Nanobody substitutions against a SnoaL-like domain protein

The target is a SnoaL-like domain protein from Thalassovita.

Target sequence: MPHPLDQFFAAWGRDDADAQGAAQRAALSAVLSPSCTYVDPNTPAPLAGAEAVIDYVSMFSTQMPGAAARVVTIDEHHGFARATVEFINNGAVMMRGQYFAELEGGTVSRLVGFTGMGDNL

Starting nanobody, numbered sequentially along the chain: QVQLVETGGGLVQPGGSLRLSCTASGFTSSNIAMTWYRQAPGKQRELVAVINYDGTEKNYTDSVRGRFTISRDNTKNMVYLQMNSLKPEDTAVYYCNVFMSISWGQGTQVTVSS

No experimental measurements were used, so all structures and binding effects here are computational predictions.

Problem: What do A33P, F99L and S101N do to the starting binder?

Solution: Predicted affinity decreases. Binder A33 originally touches target M95, while F99 in CDR3 rests against target M64, F87, M94 and M95. Leucine offers less surface and proline restricts the backbone, but the variant has no reliable pose to test either explanation. The start remains the running best.

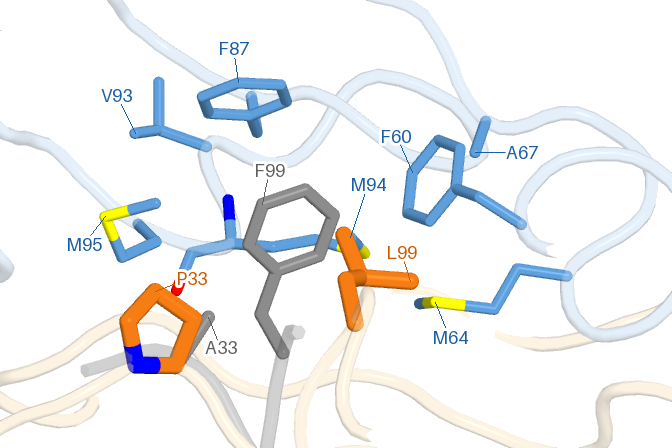
F99L and A33P laid onto the earlier pose near target M64, F87 and M95, with old side chains gray, new ones orange and target residues blue. These views use one predicted model apiece and draw its polar contacts as dashes; the text goes by what most predictions agree on, which may be fewer bonds.

Problem: How does the start respond to S30N, F99R and I102D?

Solution: These are expected to reduce affinity, and the pose becomes uncertain. Binder F99 and I102 have nonpolar partners, the latter target M59, so burying charges there may be costly. The start is kept.

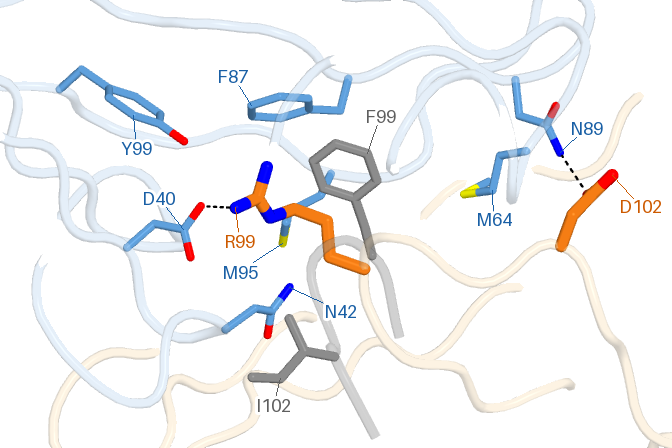
F99R and I102D, with target D40, N42, M64 and F87.

Problem: What follows from I32L, V50M and N52H?

Solution: Predicted affinity falls, so the start stays. Of these binder residues, only V50 in CDR2 has a steady contact, with target M94. Methionine might crowd it, though no dependable pose shows this.

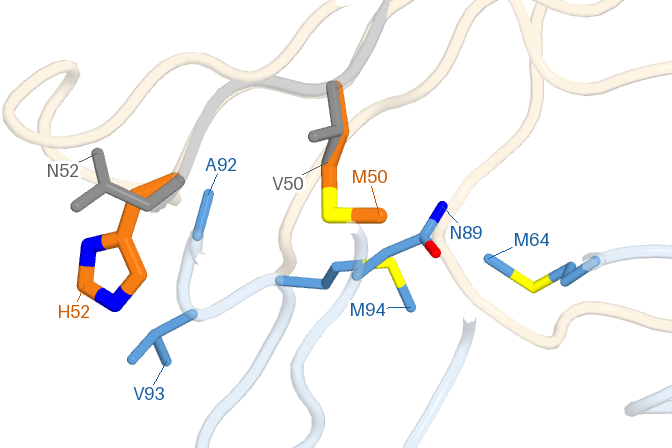
V50M and N52H laid onto the earlier pose near target N89, V93 and M94.

Problem: What about N31F, Y53W and E57L?

Solution: The set is expected to reduce affinity and is dropped. None of the original binder residues touches the target consistently, and the variant cannot be placed with confidence, so contacts leave the loss unexplained.

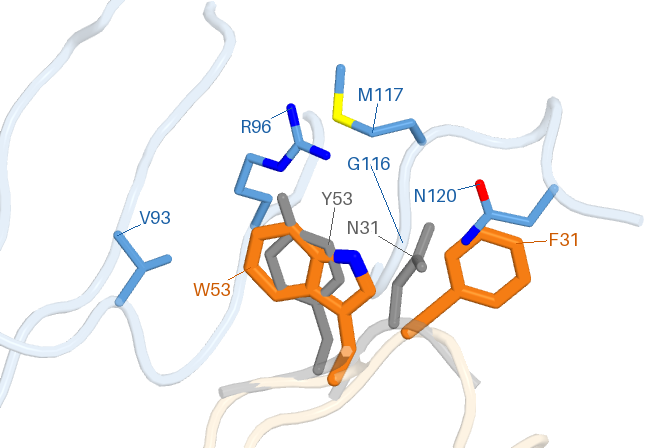
N31F and Y53W laid onto the earlier pose near target R96, G116 and N120.

Problem: How do A33G and T35F in CDR1 compare with the start?

Solution: Predicted affinity is essentially unchanged. Binder G33 forms a backbone-to-backbone hydrogen bond with target M94, and F35 meets target M64 and M94. As the pose shifts, framework Y37 and L47 lose target M64 and N89, perhaps cancelling the gains. The start is retained.

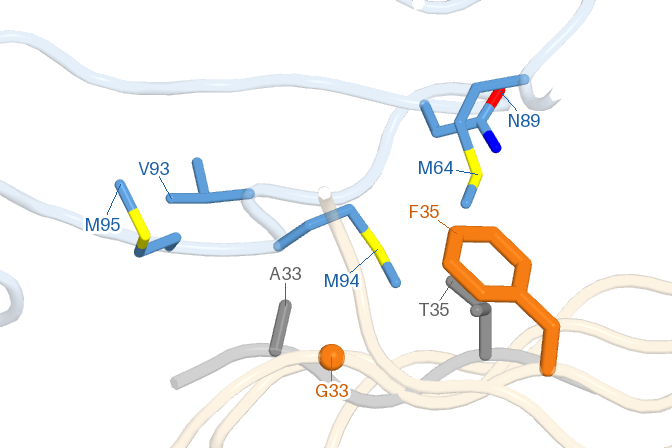
T35F and A33G, with target M64, M94 and M95.

Problem: What happens with A33G, N52S and I102L?

Solution: Predicted affinity increases greatly, making this the running best. Binder G33 again bonds to the target M94 backbone, while S52 only grazes the target and L102 trades target M59 for a light touch on Q63. In the shifted pose, binder Y53 and E57 hydrogen-bond to the backbone of target V93. Smaller residues at 33 and 52 may let the loops approach this strand, although A33G brought no gain alongside T35F.

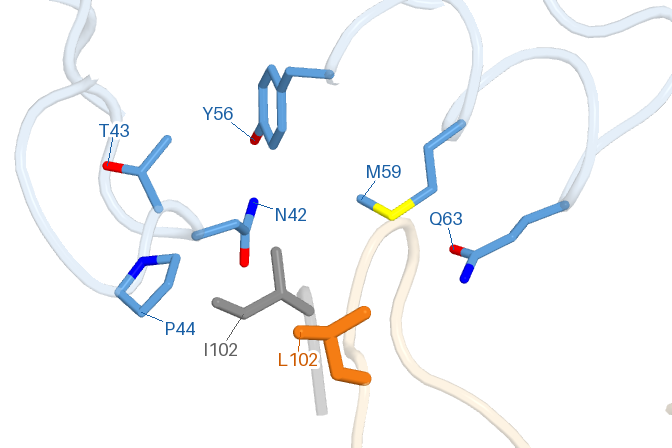
I102L, with target Y56, M59 and Q63.

Problem: What do S29F, I32V and M100F add up to?

Solution: They are expected to enhance affinity, and all are carried forward. Binder V32 keeps target T115 and adds M95. Binder F100 keeps target F60, leaves M64, gains F87 and N42, and bonds to N42 through the backbone. F29 has no steady partner. The pose moves again, giving binder N31 hydrogen bonds to target T115 while the V93 bonds disappear. No substitution can be credited alone.

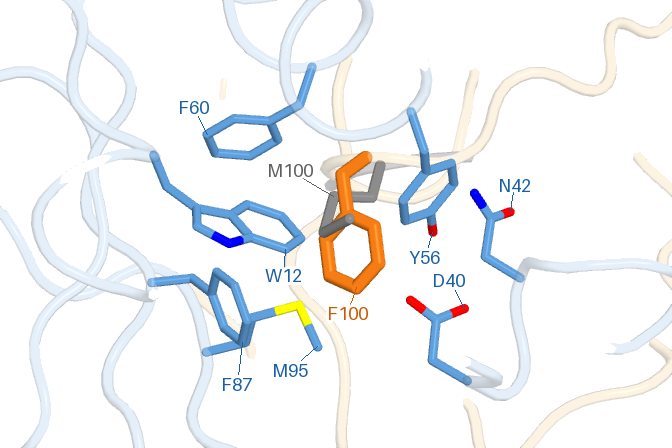
M100F, with target N42, F60 and F87.

Problem: How does this design take N31E, V50H and Y53W?

Solution: Predicted affinity drops sharply, leaving no trustworthy pose, and step 7 remains the running best. There, binder N31 bonds to target T115, V50 touches target N89 and M94, and Y53 bonds to target R96 and the M94 backbone. Disturbing all three together probably costs too much.

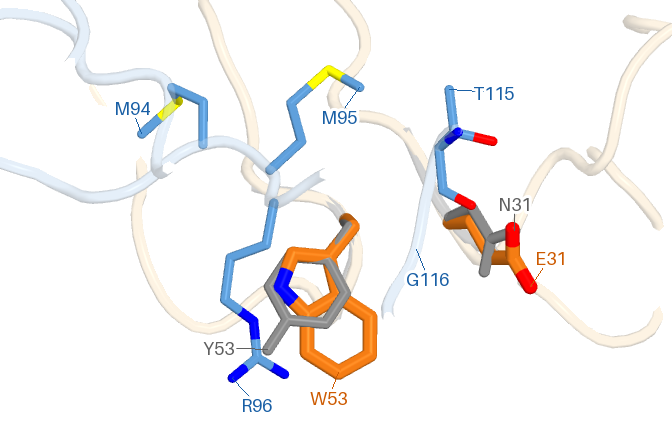
N31E and Y53W laid onto the earlier pose near target M94, R96 and T115.

Problem: What comes of N31Y, G33F and N59I?

Solution: A large decrease in affinity is predicted, and they are discarded. The pose is uncertain, but binder N31 loses its hydrogen-bonding amide, and a ring replacing G33 may not fit beside target M94 and M95.

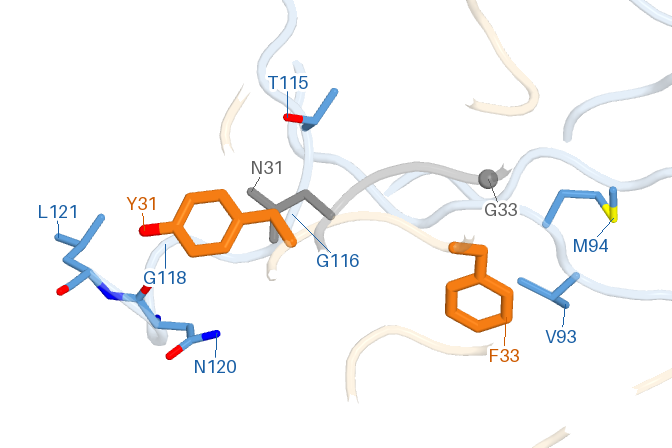
N31Y and G33F, with target M94, T115 and G116.

Problem: And G33L, F99W and S101T?

Solution: These are expected to reduce affinity greatly and are set aside. Binder L33 reaches target M95 and T115, but the pose shifts and N31 loses T115. Binder W99 gains a backbone bond to target N42 yet keeps only M64 and F87 of the former packing partners, while T101 loses the bond to target Q63. Extra bulk may displace the loops.

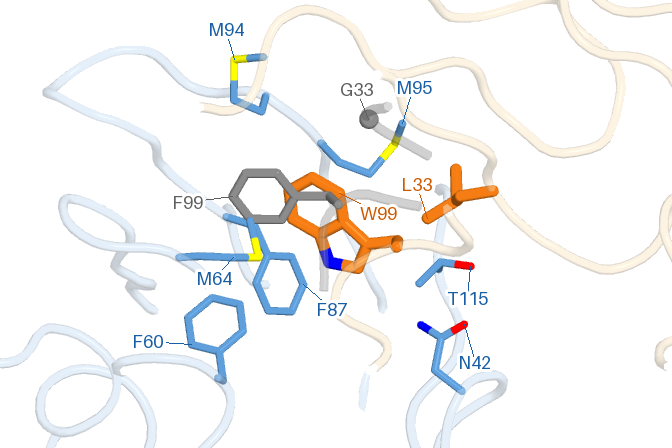
F99W and G33L, with target M64, F87, M95 and T115.

Problem: What is the effect of V50F with F100L?

Solution: Predicted affinity decreases steeply, so the running best stands. Binder F50 retains target N89 and M94, and L100 retains its partners and adds target W12. Elsewhere, binder N31 loses one bond to target T115 and Y53 leaves target M95. These modest changes do not readily explain so large a loss.

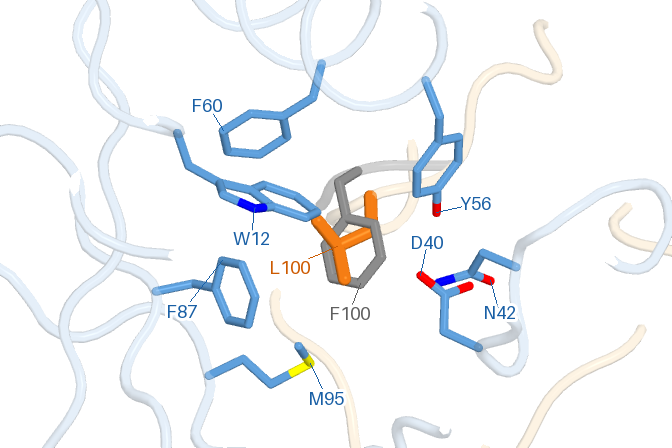
F100L, with target W12, F60 and F87.

Problem: How do N31R and V32S fare?

Solution: The pair is expected to reduce affinity and is not kept. Binder R31 holds the backbone bond to target T115 but loses the side-chain one. Small, polar S32 gives up valine's packing against target M95 and T115, plausibly loosening CDR1.

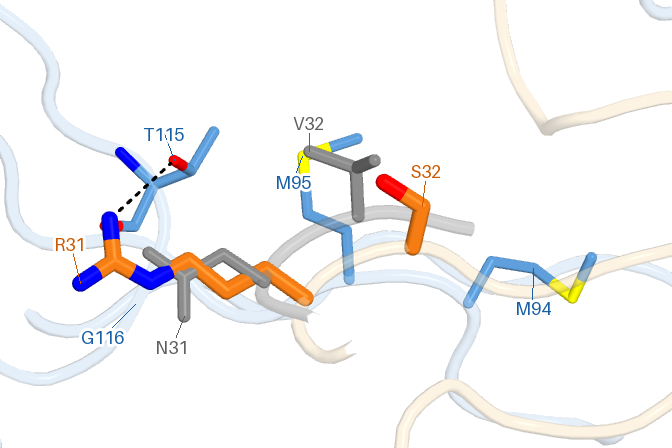
N31R and V32S, with target M95, T115 and G116.

Problem: What results from N31Y with S101N?

Solution: Predicted affinity is much lower, and neither is adopted. Binder Y31 lies against target T115, G116 and N120 without asparagine's hydrogen bonds, and N101 loses the backbone bond to target Q63. Added packing apparently cannot replace these polar links.

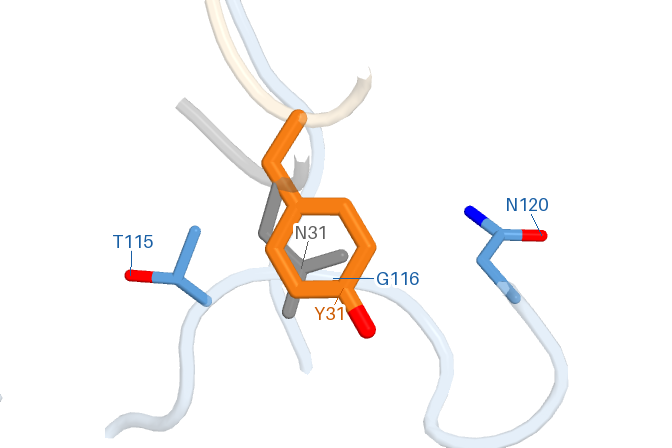
N31Y, with target T115, G116 and N120.

Problem: Where do V50T, Y53K and L102M lead?

Solution: They are expected to reduce affinity markedly, leaving the running best unchanged. No convincing pose emerges. Threonine puts a hydroxyl where binder V50 meets target M94, lysine may be repelled by target R96, and methionine could alter the fit L102 has with target Y56 and M59.

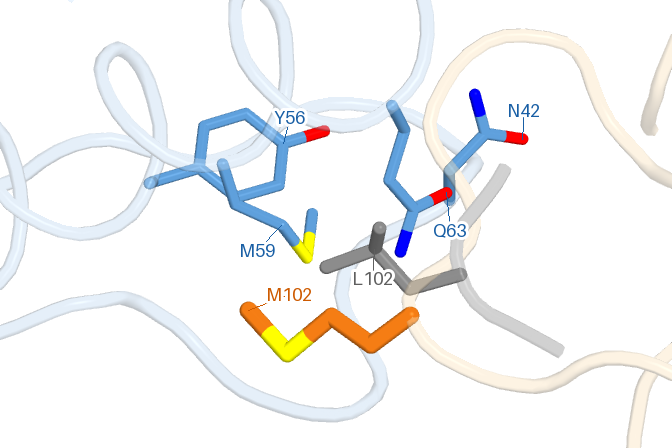
L102M, with target Y56, M59 and Q63.

Problem: What changes with V50Y, N97S and F100Y?

Solution: Predicted affinity decreases, and the set is dropped. Binder Y50 adds hydrogen bonds to target N89 and N90, and S97 loses a faint touch on target Q63. Binder Y100 adds target D40 and M95 but loses the N42 backbone bond, while L102 leaves target Y56. Burying hydroxyls may cost more than the new contacts repay.

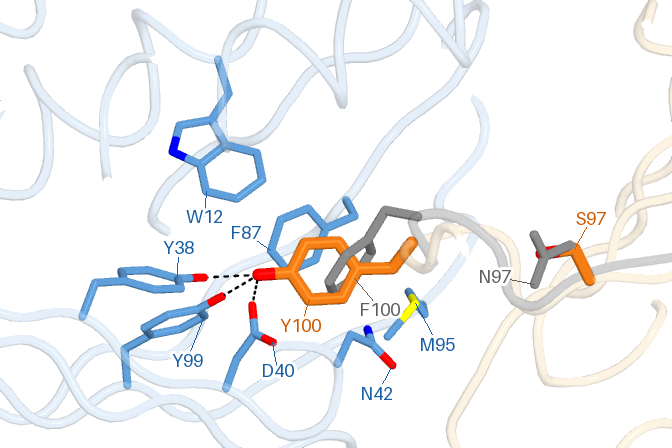
F100Y and N97S, with target D40, N42, F87 and M95.

Problem: What do S52I, F100D and L102S bring?

Solution: Predicted affinity falls heavily, with no credible pose, so none is retained. Aspartate would put a charge beside target F60 and F87, serine removes leucine's nonpolar surface, and isoleucine may crowd target M94.

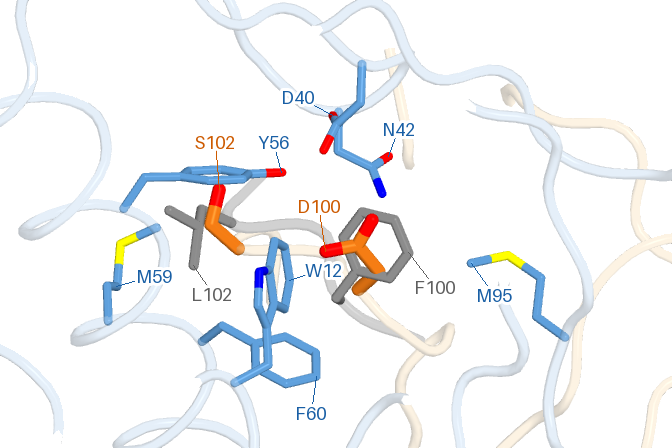
F100D and L102S, with target D40, Y56, M59 and F60.

Problem: What happens with F29S, S52N and S101A?

Solution: They are expected to reduce affinity substantially, and step 7 stays. Binder N52 only brushes target V93 where serine packed against M94, A101 loses the bond to target Q63, and N31 detaches from target T115. Position 29 has no steady contact either way, so any role it has is probably indirect.

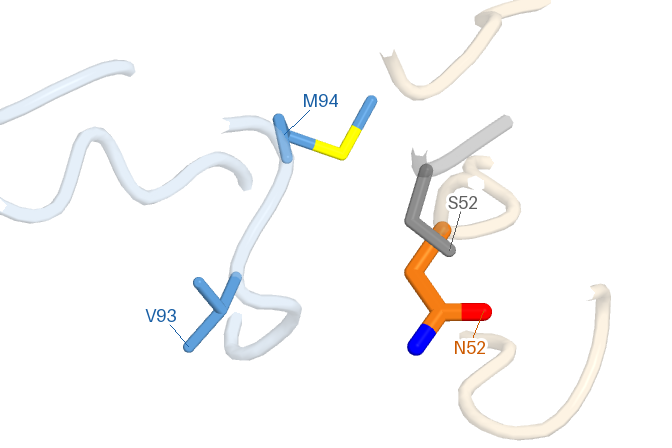
S52N, with target V93 and M94.

Problem: How does the binder handle N31D with Y53I?

Solution: Predicted affinity decreases greatly, and the pair is discarded. Binder D31 bonds to target N120 instead of T115; unlike asparagine, aspartate has no side-chain hydrogen to donate. Binder I53 touches target M94 and M95 but loses the bonds to M94 and R96. Either loss could matter.

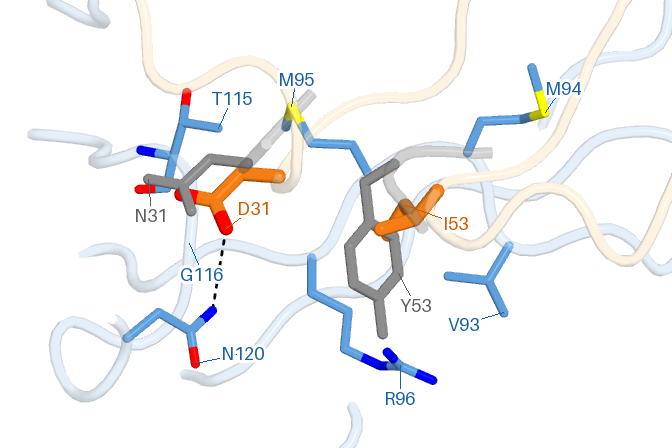
N31D and Y53I, with target M94, R96, T115 and N120.

Problem: What is the effect of F99I with F100M?

Solution: Predicted affinity increases, and this becomes the running best. Binder I99 keeps target M64, M94 and M95, gives up F60, F87 and N89, and takes over the backbone bond to N42. Binder M100 keeps target F60 and F87 and adds W12 and Y56. Flexible methionine may suit this aromatic pocket when its neighbor is smaller. Binder N59 also gains a bond to target N89, while S101 loses its bond to Q63.

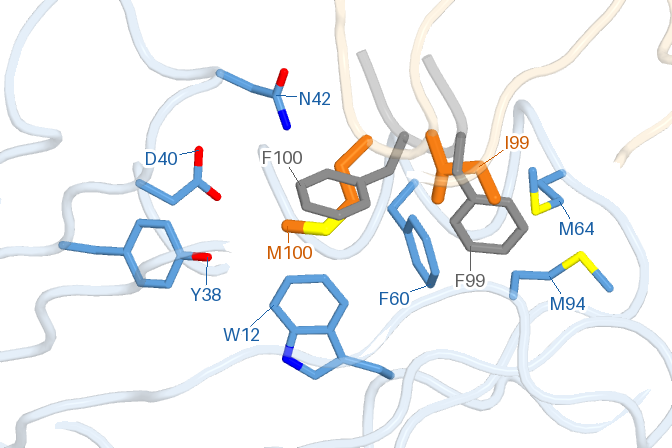
F99I and F100M, with target W12, N42, F60, M64 and M94.

Step 19 gives the overall best design, with a confidently modelled interface and much higher predicted affinity than the start. It carries S29F, I32V, A33G, N52S, F99I and I102L, with methionine restored at 100.

Final sequence: QVQLVETGGGLVQPGGSLRLSCTASGFTFSNVGMTWYRQAPGKQRELVAVISYDGTEKNYTDSVRGRFTISRDNTKNMVYLQMNSLKPEDTAVYYCNVIMSLSWGQGTQVTVSS

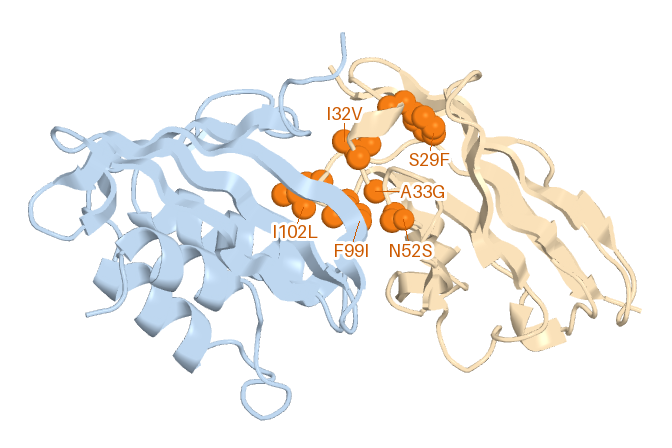
The final complex, with the target pale blue, the binder pale orange and side chains that differ from the start as orange spheres.

The predictions favor nonpolar side chains on CDR3: isoleucine at binder 99 against target M64, M94 and M95, methionine at 100 among target W12, Y56, F60 and F87, and leucine at 102 against target Y56 and M59. Along the target strand bearing M94 and M95, they favor compact binder residues: V32, G33, V50 and S52.

They also favor hydrogen bonds around this core, from binder N31 to target T115 and N120, Y53 to target M94 and R96, N59 to target N89, and framework Y37 to target Q63. The predictions argue against charges at binder 99, 100 or 102, bulk at 33, 50 or 52, and replacing N31, Y53 or S101. Since substitutions always came in groups, these preferences are inferences about each position.